# Reading the interface of a minibinder and a four-helix-bundle protein

A tryptophan stands out on one helix of the target, a PA2169 family four-helix-bundle protein from a Bacteroidota bacterium. Around it lie other nonpolar side chains, while another part of the site is rich in aspartate and glutamate.

The target sequence is: MKNKEVISDVNHLLEVCNERIKGYQNAAKNVKDVELKSVFEKYAQQTKKFEEELLPFSDYSSAEEAGTRVIGDTWRVWMDMKAALTDGSRDSMVNACISGEKNAISNYEDTLEDDLPSDLRSILERQLSEIKSAYNHIKTFES

The starting minibinder, 87 residues long, is: SEDRAKADQGLLVIRRLRKRLRYLKVLLARARRGAREARRDGLGEAVVRHYSRRARITSRRIANVRQMIALLRELYRRLMARVRAEQ

Predicted complex (target, then binder):
């Protein structure tokens, strides 16, 4: 019962991570600013590391299985629609990433309210702290 | 048009999120029933708190999905208004 629900929580956060990866990759493709492109790529890579840390707590047998089965294109589609309406500007991509980070933070905070194994809780608390730091860093690019 | 194609992608994601929402509502009902049955059957305070916690977490996930659907629906409406104005 608890193990099944812990696995469900981890699978949920793996989807959140995939959303974040695809969102930052999309943002990096759509900006010309070399510094900002590098920042977005850094946070996509950060999130791939988060996935690796979560996989042992999931019911996926490998990183390859998780990569093919986890769905996470909601933010990318939202970003594409918003970019179409706002001329695909740098400011549009920065604002989209800020929104994505708020969503990721909310999902981590909600999950941390569950009764989690102490090692998993420690991992999630560190990942959340790093996401909050990324959020604050992205906000410095906000016009 | 490209705007129409992007709006259509938005609809596909909205459909997926609505399916997710139906599933989360089932999980919420199960958690709420678990709490009621635990009280009725005297299974202990820890068991009741477990199910109540699951219900609370699931409710917040439902709220998050609803917010995502609302955001996508608003962008869809704006994109389609532009498509119609250009025809």
């Amino acid at each position: 019962m608890k193990n099944k629900e812990v696995i469900s929580d981890v699978n949920h956060l793996l989807e959140v991570c995939n959303e974040r990866i695809k969102g930052y990759q999309n943002a990096a493709k759509n900006v010309k600013d070399v510094e900002l492109k590098s920042v977005f790529e850094k946070y996509a890579q950060q999130t791939k590391k988060f996935e690796e840390e979560l996989l042992p707590f999931s019911d996926y047998s490998s990183a390859e299985e998780a990569g093919t089965r986890v769905i996470g294109d909601t933010w990318r589609v939202w970003m594409d629609m918003k970019a179409a309406l706002t001329d695909g500007s740098r400011d549009s991509m920065v604002n989209a990433c800020i929104s994505g980070e708020k969503n990721a933070i909310s999902n981590y905070e909600d999950t941390l309210e569950d009764d989690l194994p102490s090692d998993l809780r420690s991992i999630l608390e560190r990942q959340l702290s790093e996401i909050k730091s990324a959020y604050n860093h992205i906000k410095t690019f906000e016009s | 048009s490209e705007d129409r194609a992007k709006a259509d992608q938005g609809l596909l994601v909205i459909r997926r999120l609505r399916k997710r929402l139906r599933y989360l509502k089932v999980l919420l009902a199960r958690a709420r029933r678990g709490a009621r049955e635990a009280r009725r059957d005297g299974l202990g305070e820890a068991v009741v708190r477990h199910y109540s916690r699951r219900a609370r977490i699931t409710s917040r996930r439902i709220a998050n999905v609803r917010q995502m659907i609302a955001l996508l629906r608003e962008l869809y409406r704006r994109l389609m208004a532009r498509v119609r104005a250009e025809q």

Every structure and outcome here is computed, and none is measured in an experiment. Each mutant is made from, and compared with, the best design so far, called the template. Substitutions are always in the binder, and target residues are marked as such.

## Lys6Met/Arg53Phe

Lys6, in helix 1, grazes target Asp80, Met81 and Ala84, while Arg53, in helix 2, rests against target Asp114. Would dropping this mutant mean missing a better binder?

No, predicted binding declines, and the template stays. Met6 settles against the residues that lysine grazed, and Phe53 lies on target Glu113 and Asp114. However, Ile57 loses target Asp114, and Arg61 loses its hydrogen bond to target Thr111. Those losses, with less positive charge facing an acidic surface, may outweigh the new packing.

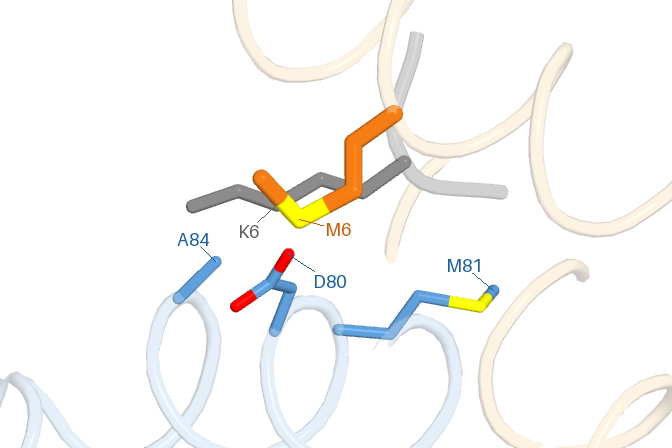
Lys6Met is shown beside target Asp80, Met81 and Ala84, with the old side chain gray, the new one orange and target residues blue. Only one of the repeated predictions is pictured each time, with dashes for its possible hydrogen bonds; only those that persist from model to model count as bonds in the text.

## Ala7Asn/Leu75Tyr

Ala7, in helix 1, just reaches target Met81. Leu75, in helix 2, nestles among target Trp78, Met81, Lys82 and Leu85. Is this pair harmful or helpful?

Very harmful, apparently: the prediction finds no reliable placement for the binder. Tyrosine may be too bulky for the leucine's niche, though the polar Asn7 could also contribute.

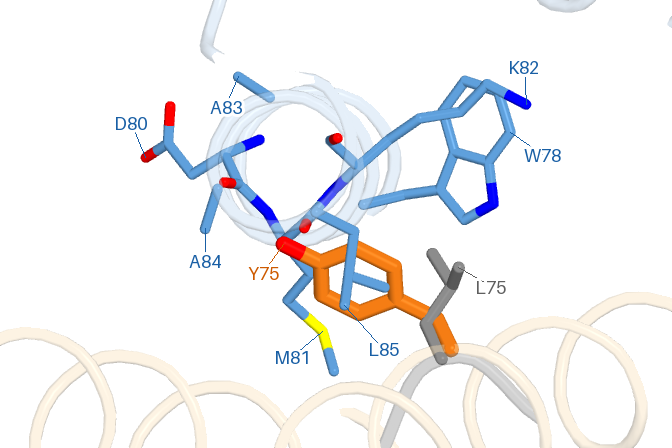
Leu75Tyr is laid onto the template's pose near target Trp78, Met81, Lys82 and Leu85.

## Arg61Glu/Met68Ile

In helix 2, Arg61 forms a salt bridge with target Asp9, leans on target His12 and hydrogen-bonds to target Thr111. Met68 lies against target Thr74 and Trp75. Does this mutant outperform the template?

No, it is predicted to underperform badly, with no dependable pose. Reversing the charge beside target Asp9 probably turns attraction into repulsion, but the effect of the branched Ile68 cannot be separated out.

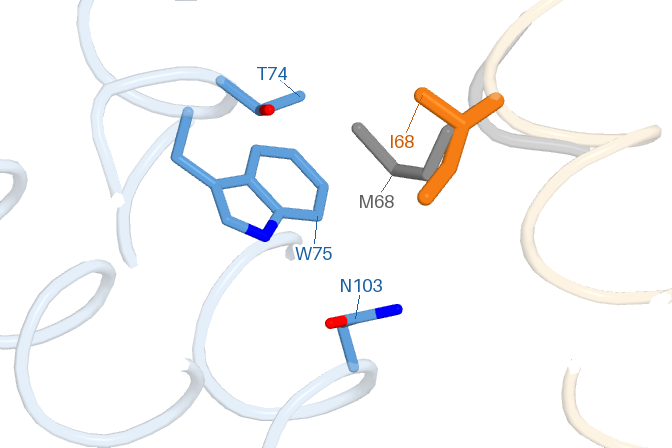
Met68Ile is laid onto the template's pose beside target Thr74, Trp75 and Asn103.

## Asp3Tyr/Arg60Lys

Asp3, early in helix 1, skims target Ala84. Arg60, in helix 2, forms salt bridges with target Asp110 and Glu113. Are these substitutions likely to harm binding?

No, they are predicted to help, and this mutant becomes the template. Tyr3 rests on target Ala84, while Lys60 lies along both acids and keeps the bridge to target Glu113. Elsewhere, Lys6 meets target Met81 and Asn64 gains hydrogen bonds to target Asn107 and Asp110, although Arg82 loses its bond to the backbone of target Ala84. The gain may come from the ring's added surface, the rearranged polar contacts, or both.

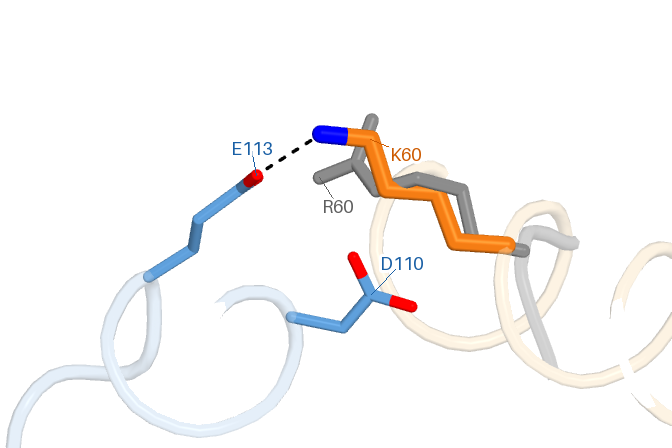
Arg60Lys is shown with target Asp110 and Glu113.

## Leu71Phe/Leu75Lys

Leu71, in helix 2, touches target Trp75 and Trp78. One turn along, Leu75 occupies its niche beside target Trp78 and Met81. How does this mutant fare against the template?

It fares far worse in the prediction, and no trustworthy pose emerges. Burying a lysine's charge among nonpolar groups is probably costly, and Phe71 may crowd the tryptophans.

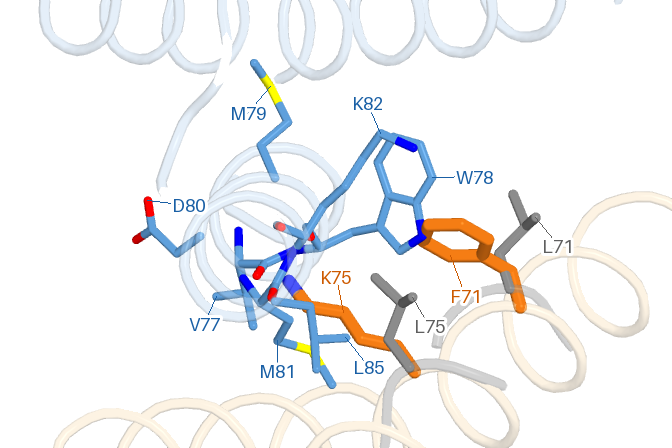
Leu71Phe/Leu75Lys is laid onto the template's pose near target Trp78, Met81, Lys82 and Leu85.

## Ile57His/Lys60Tyr

In helix 2, Ile57 sits against target Glu113 and Asp114, and Lys60 touches target Asp110 while pairing with target Glu113. Is the change likely to hurt the interaction?

Yes, it is expected to hurt a great deal. His57 hydrogen-bonds to target Asp9, Asp110 and Asp114, but Tyr60 only brushes target Asp110. Arg53 and Arg56 gain salt bridges, while Arg54 loses its bridge to target Asp9. The new polar contacts seemingly cannot replace the original packing and charge pairing.

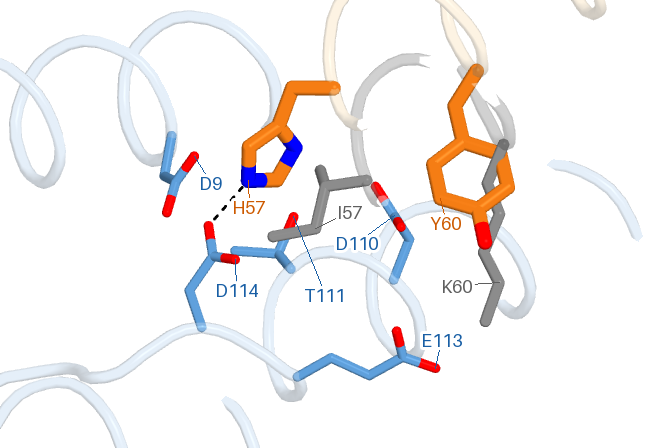
Ile57His/Lys60Tyr is shown among target Asp9, Asp110, Glu113 and Asp114.

## Leu75Phe/Leu79Met

These leucines lie a turn apart in helix 2, and both touch target Met81 and Leu85. Would we overlook a better binder by discarding this mutant?

No, predicted binding falls sharply. The binder adopts a different pose, with Phe75 on target Ala84 and Leu85, away from target Trp78, and Met79 without a lasting partner. Both replacements are hydrophobic, which suggests that shape matters here too.

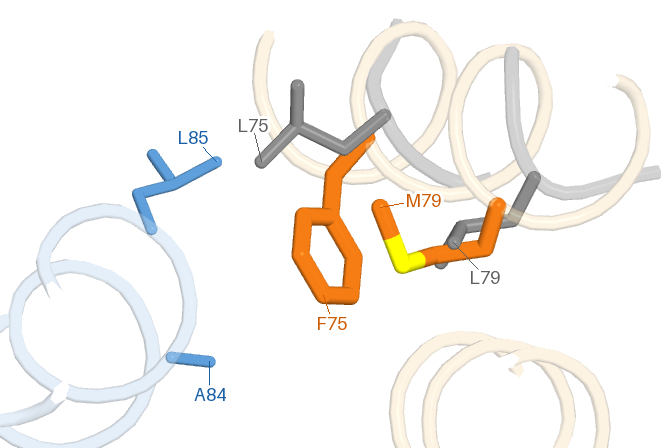
Leu75Phe/Leu79Met is shown by target Ala84 and Leu85, with the old binder laid onto the new pose.

## Gly10Leu/Arg61Leu

Gly10, in helix 1, lightly touches target Val77 and Met81, and Arg61 engages target Asp9, His12 and Thr111. Do two new leucines help or harm?

They apparently do great harm, leaving no convincing predicted pose. Leu61 can supply neither the salt bridge nor the hydrogen bond, and Leu10 may not fit where glycine had no side chain.

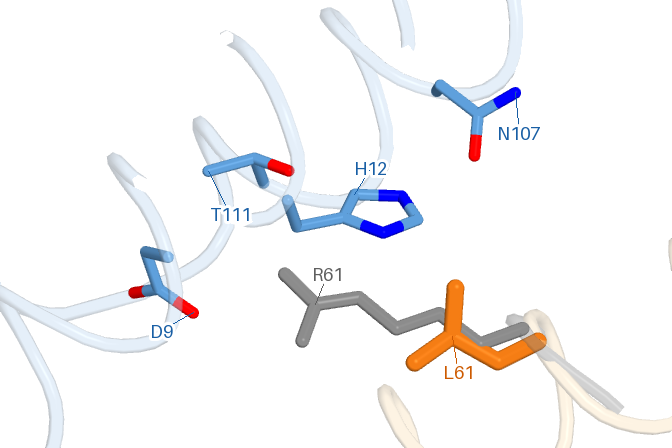
Arg61Leu is laid onto the template's pose near target Asp9, His12, Asn107 and Thr111.

## Val13Ile/Leu79Pro

Val13, in helix 1, presses against target Thr74 and Val77, while Leu79 covers target Met81 and Leu85. Is it fair to say this mutant beats the template?

No, its computed performance is much poorer. The pose changes, Ile13 only grazes target Val77 and Met81, and Pro79 makes no stable contact. Proline lacks the backbone hydrogen that a helix uses, so it may distort helix 2, and the larger Ile13 may add strain.

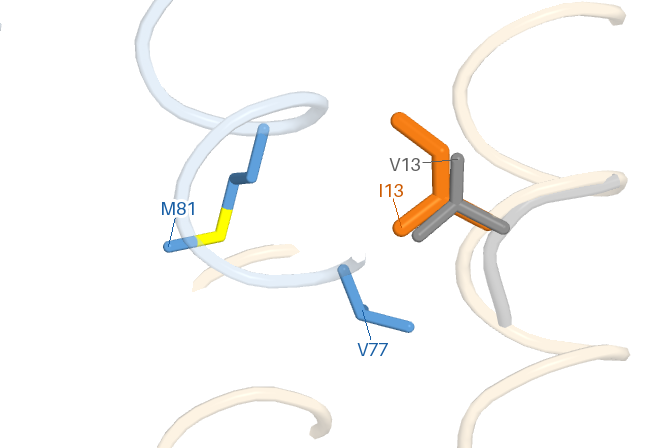
Val13Ile is shown by target Val77 and Met81, with the old binder laid onto the new pose.

## Leu72Val/Arg78Lys

In helix 2, Leu72 contacts target Trp78, and the binder's Arg78 lies against target Leu85. Is this pair likely to be harmful?

No, it is predicted to be neutral, and the template is kept. Val72 touches target Trp78 and Met81, and Lys78 still meets target Leu85. Each substitution preserves the character of its side chain, which probably suffices here.

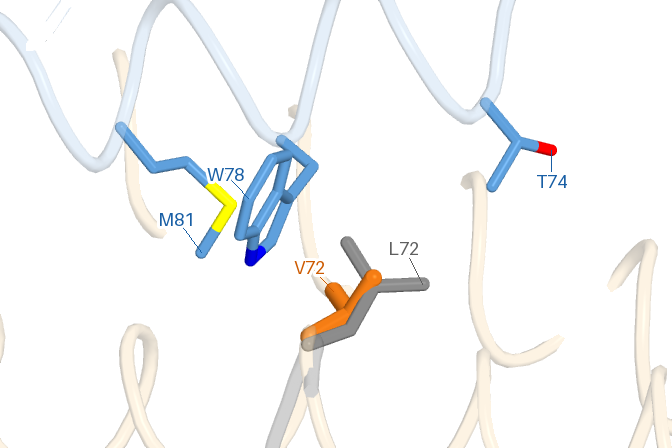
Leu72Val is shown with target Thr74, Trp78 and Met81.

## Leu75Tyr/Tyr76Val

Leu75 sits among target Trp78, Met81, Lys82 and Leu85, while its helix 2 neighbor Tyr76 hardly reaches target Met81. How does this mutant compare with the template?

It fares much worse, with no settled pose in the prediction. Tyr75 has now done poorly alongside different substitutions, which strengthens the suspicion that its ring does not fit.

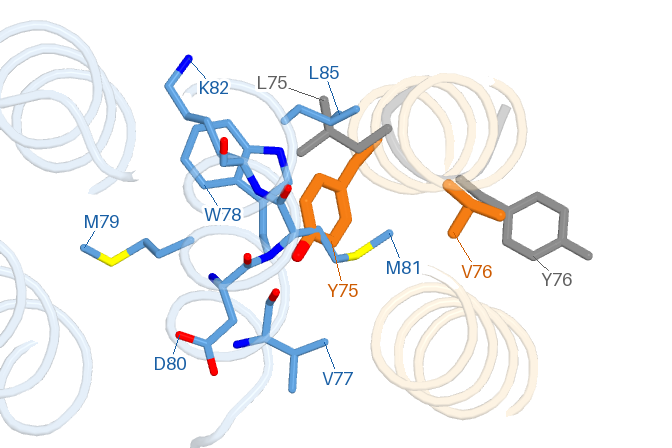
Leu75Tyr/Tyr76Val is laid onto the template's pose near target Trp78, Met81, Lys82 and Leu85.

## Lys25Arg/Asn64Lys

Lys25, in helix 1, has no regular partner on the target. Asn64, in helix 2, hydrogen-bonds to target Ser106, Asn107 and Asp110. Should we expect the interaction to suffer?

No, predicted binding stays about the same, and neither substitution is kept. Arg25 remains unengaged. Lys64 lies along target Ser106 and Asn107, hydrogen-bonds to the serine and forms a salt bridge with target Asp110. Packing lost at binder Lys6, Lys60 and Leu71 may offset that bridge.

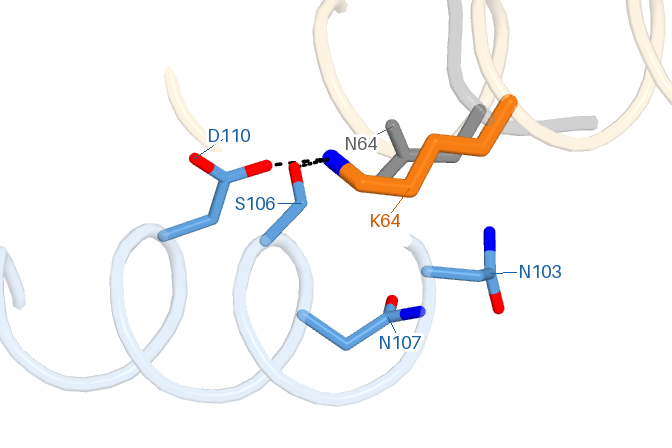
Asn64Lys is shown with target Asn103, Ser106, Asn107 and Asp110.

## Gly10Trp/Leu17Phe

In helix 1, Gly10 skims target Val77 and Met81, and Leu17 skims target Thr74. Are aromatic rings here helpful or harmful?

Strongly harmful, by the prediction, which cannot place the binder with confidence. Both large replacements of Gly10 so far accompany steep declines, so its light contact may reflect a lack of room. Phe17 could share the blame.

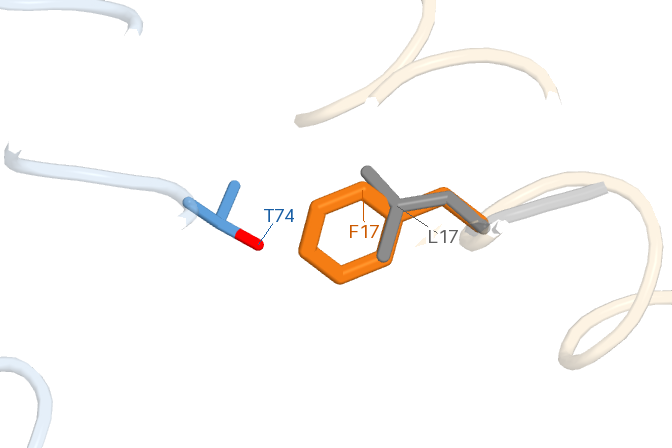
Leu17Phe is laid onto the template's pose beside target Thr74.

## Arg53Met/Leu75Ile

In helix 2, Arg53 both touches and forms a salt bridge with target Asp114, while Leu75 fills the niche by target Trp78. Does this mutant outperform the template?

No, predicted performance is on par, so the template stands. Ile75 keeps all the leucine's partners, and Met53 retains contact with target Asp114 without the bridge. Asn64 trades its bonds to target Asn107 and Asp110 for one to target Asn103. The niche seems to accept an aliphatic side chain of leucine's size.

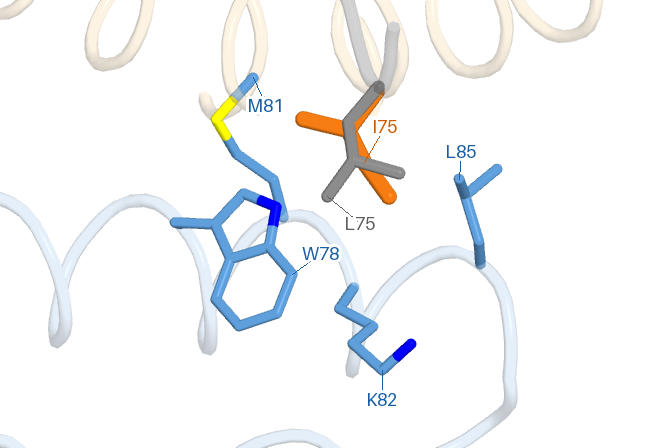
Leu75Ile is shown among target Trp78, Met81, Lys82 and Leu85.

## Glu2Arg/Ala63Arg

Glu2, in helix 1, brushes target Ala84, and Ala63, in helix 2, makes no consistent contact. Are two more arginines likely to harm binding?

No, the computed effect is about neutral, and they are not carried forward. Arg2 finds no steady partner. Arg63 pairs with target Asp110, while Arg61 loses its hydrogen bond to target Thr111, so gain and loss may cancel.

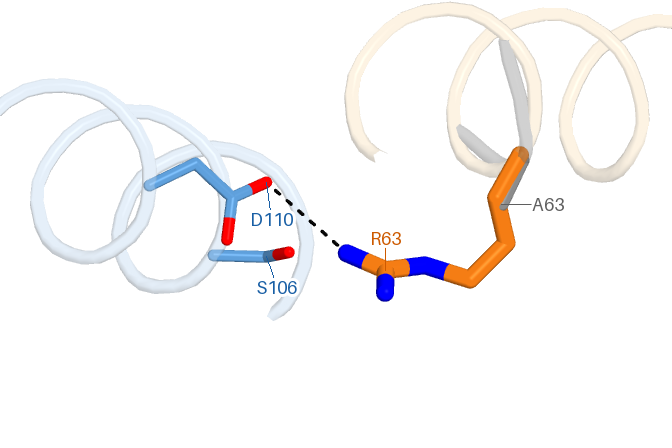
Ala63Arg is shown with target Ser106 and Asp110.

## Ala31Tyr/Asn64Leu

Ala31, in helix 1, has no lasting contact, while Asn64 hydrogen-bonds to target Ser106, Asn107 and Asp110. How does this mutant fare against the template?

It fares better in the prediction and becomes the template. Tyr31 reaches out to hydrogen-bond with target Glu5, and Leu64 rests against target Ser106 and Asn107. Surface hydrogen bonds compete with water, so exchanging those of Asn64 for packing may cost little. Either substitution, or both, could supply the gain.

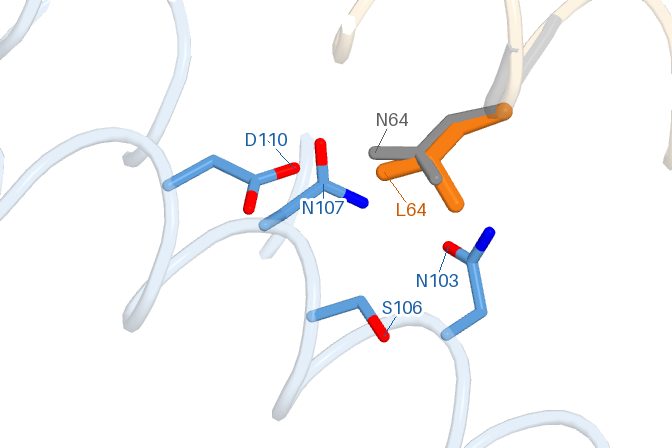
Asn64Leu is shown with target Asn103, Ser106, Asn107 and Asp110.

## Arg16Phe/Leu75Tyr

Arg16, in helix 1, forms a salt bridge with target Asp73 and a hydrogen bond with target Thr74. Leu75 still sits by target Trp78 and Met81. Is this pair likely to hurt the interaction?

Yes, severely, according to a prediction that yields no reliable pose. Tyr75 is again suspect, and phenylalanine cannot reproduce either polar contact of Arg16.

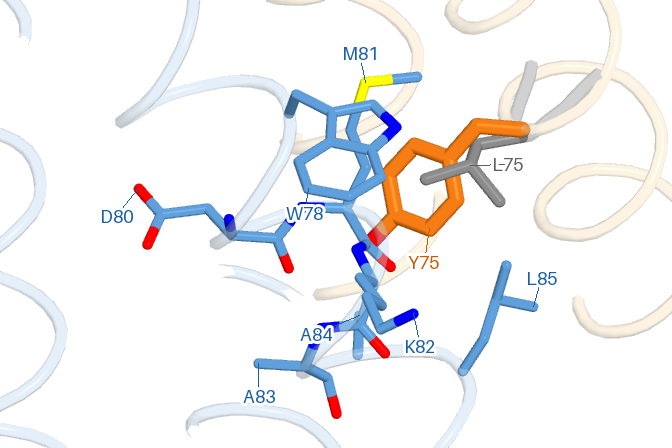
Leu75Tyr is laid onto the template's pose beside target Trp78, Met81, Lys82 and Leu85.

## Leu17Lys/Arg61Ser

Leu17, in helix 1, just reaches target Thr74, and Arg61, in helix 2, holds target Asp9, His12 and Thr111. Would leaving this mutant out cost us a better binder?

No, predicted binding declines. Lys17 hydrogen-bonds to target Thr74 and pairs with target Glu15, but Arg20 loses its own bridge to that glutamate. Ser61 has no stable contact, and Leu75 slips off target Leu85. The new bridge seems merely to replace an old one, leaving the loss of Arg61 uncompensated.

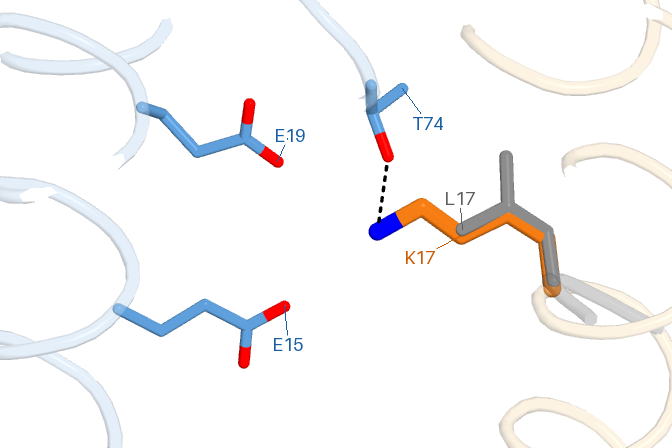
Leu17Lys is shown with target Glu15, Glu19 and Thr74.

## What the target wants from a binder

The best design carries Asp3Tyr/Ala31Tyr/Arg60Lys/Asn64Leu. It is predicted to bind far better than the starting design, with a confidently modelled interface.

Its sequence is: SEYRAKADQGLLVIRRLRKRLRYLKVLLARYRRGAREARRDGLGEAVVRHYSRRARITSKRIALVRQMIALLRELYRRLMARVRAEQ

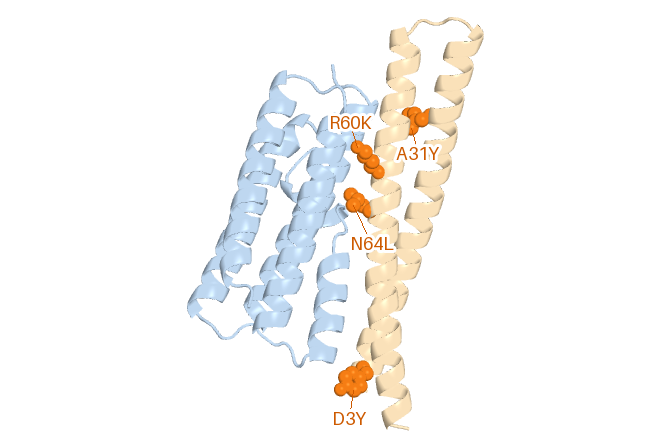
The whole final complex is shown with the target pale blue, the binder pale orange and the side chains that differ from the start as orange spheres.

The predictions favor nonpolar side chains over the patch around target Trp78, supplied by binder Val13, Met68, Leu71, Leu72, Leu75 and Leu79. Position 75 appears especially selective, suiting leucine or isoleucine, while position 72 tolerates valine.

Over the acidic surface, they favor positive charge: Arg61 and Arg54 at target Asp9, Arg56 and Lys60 at target Glu113, Arg16 at target Asp73, and Arg20 at target Glu15. They also favor tyrosines at binder positions 3 and 31, paired respectively with Lys60 and Leu64. Extra salt bridges to target Asp110 bring no evident gain.

Because substitutions come in pairs, the lesson for any single position remains an inference. With that caution, the predictions argue against aromatic rings or lysine at binder position 75, replacing Arg61, bulk at Gly10, proline at position 79, and the combination Ile57His/Lys60Tyr.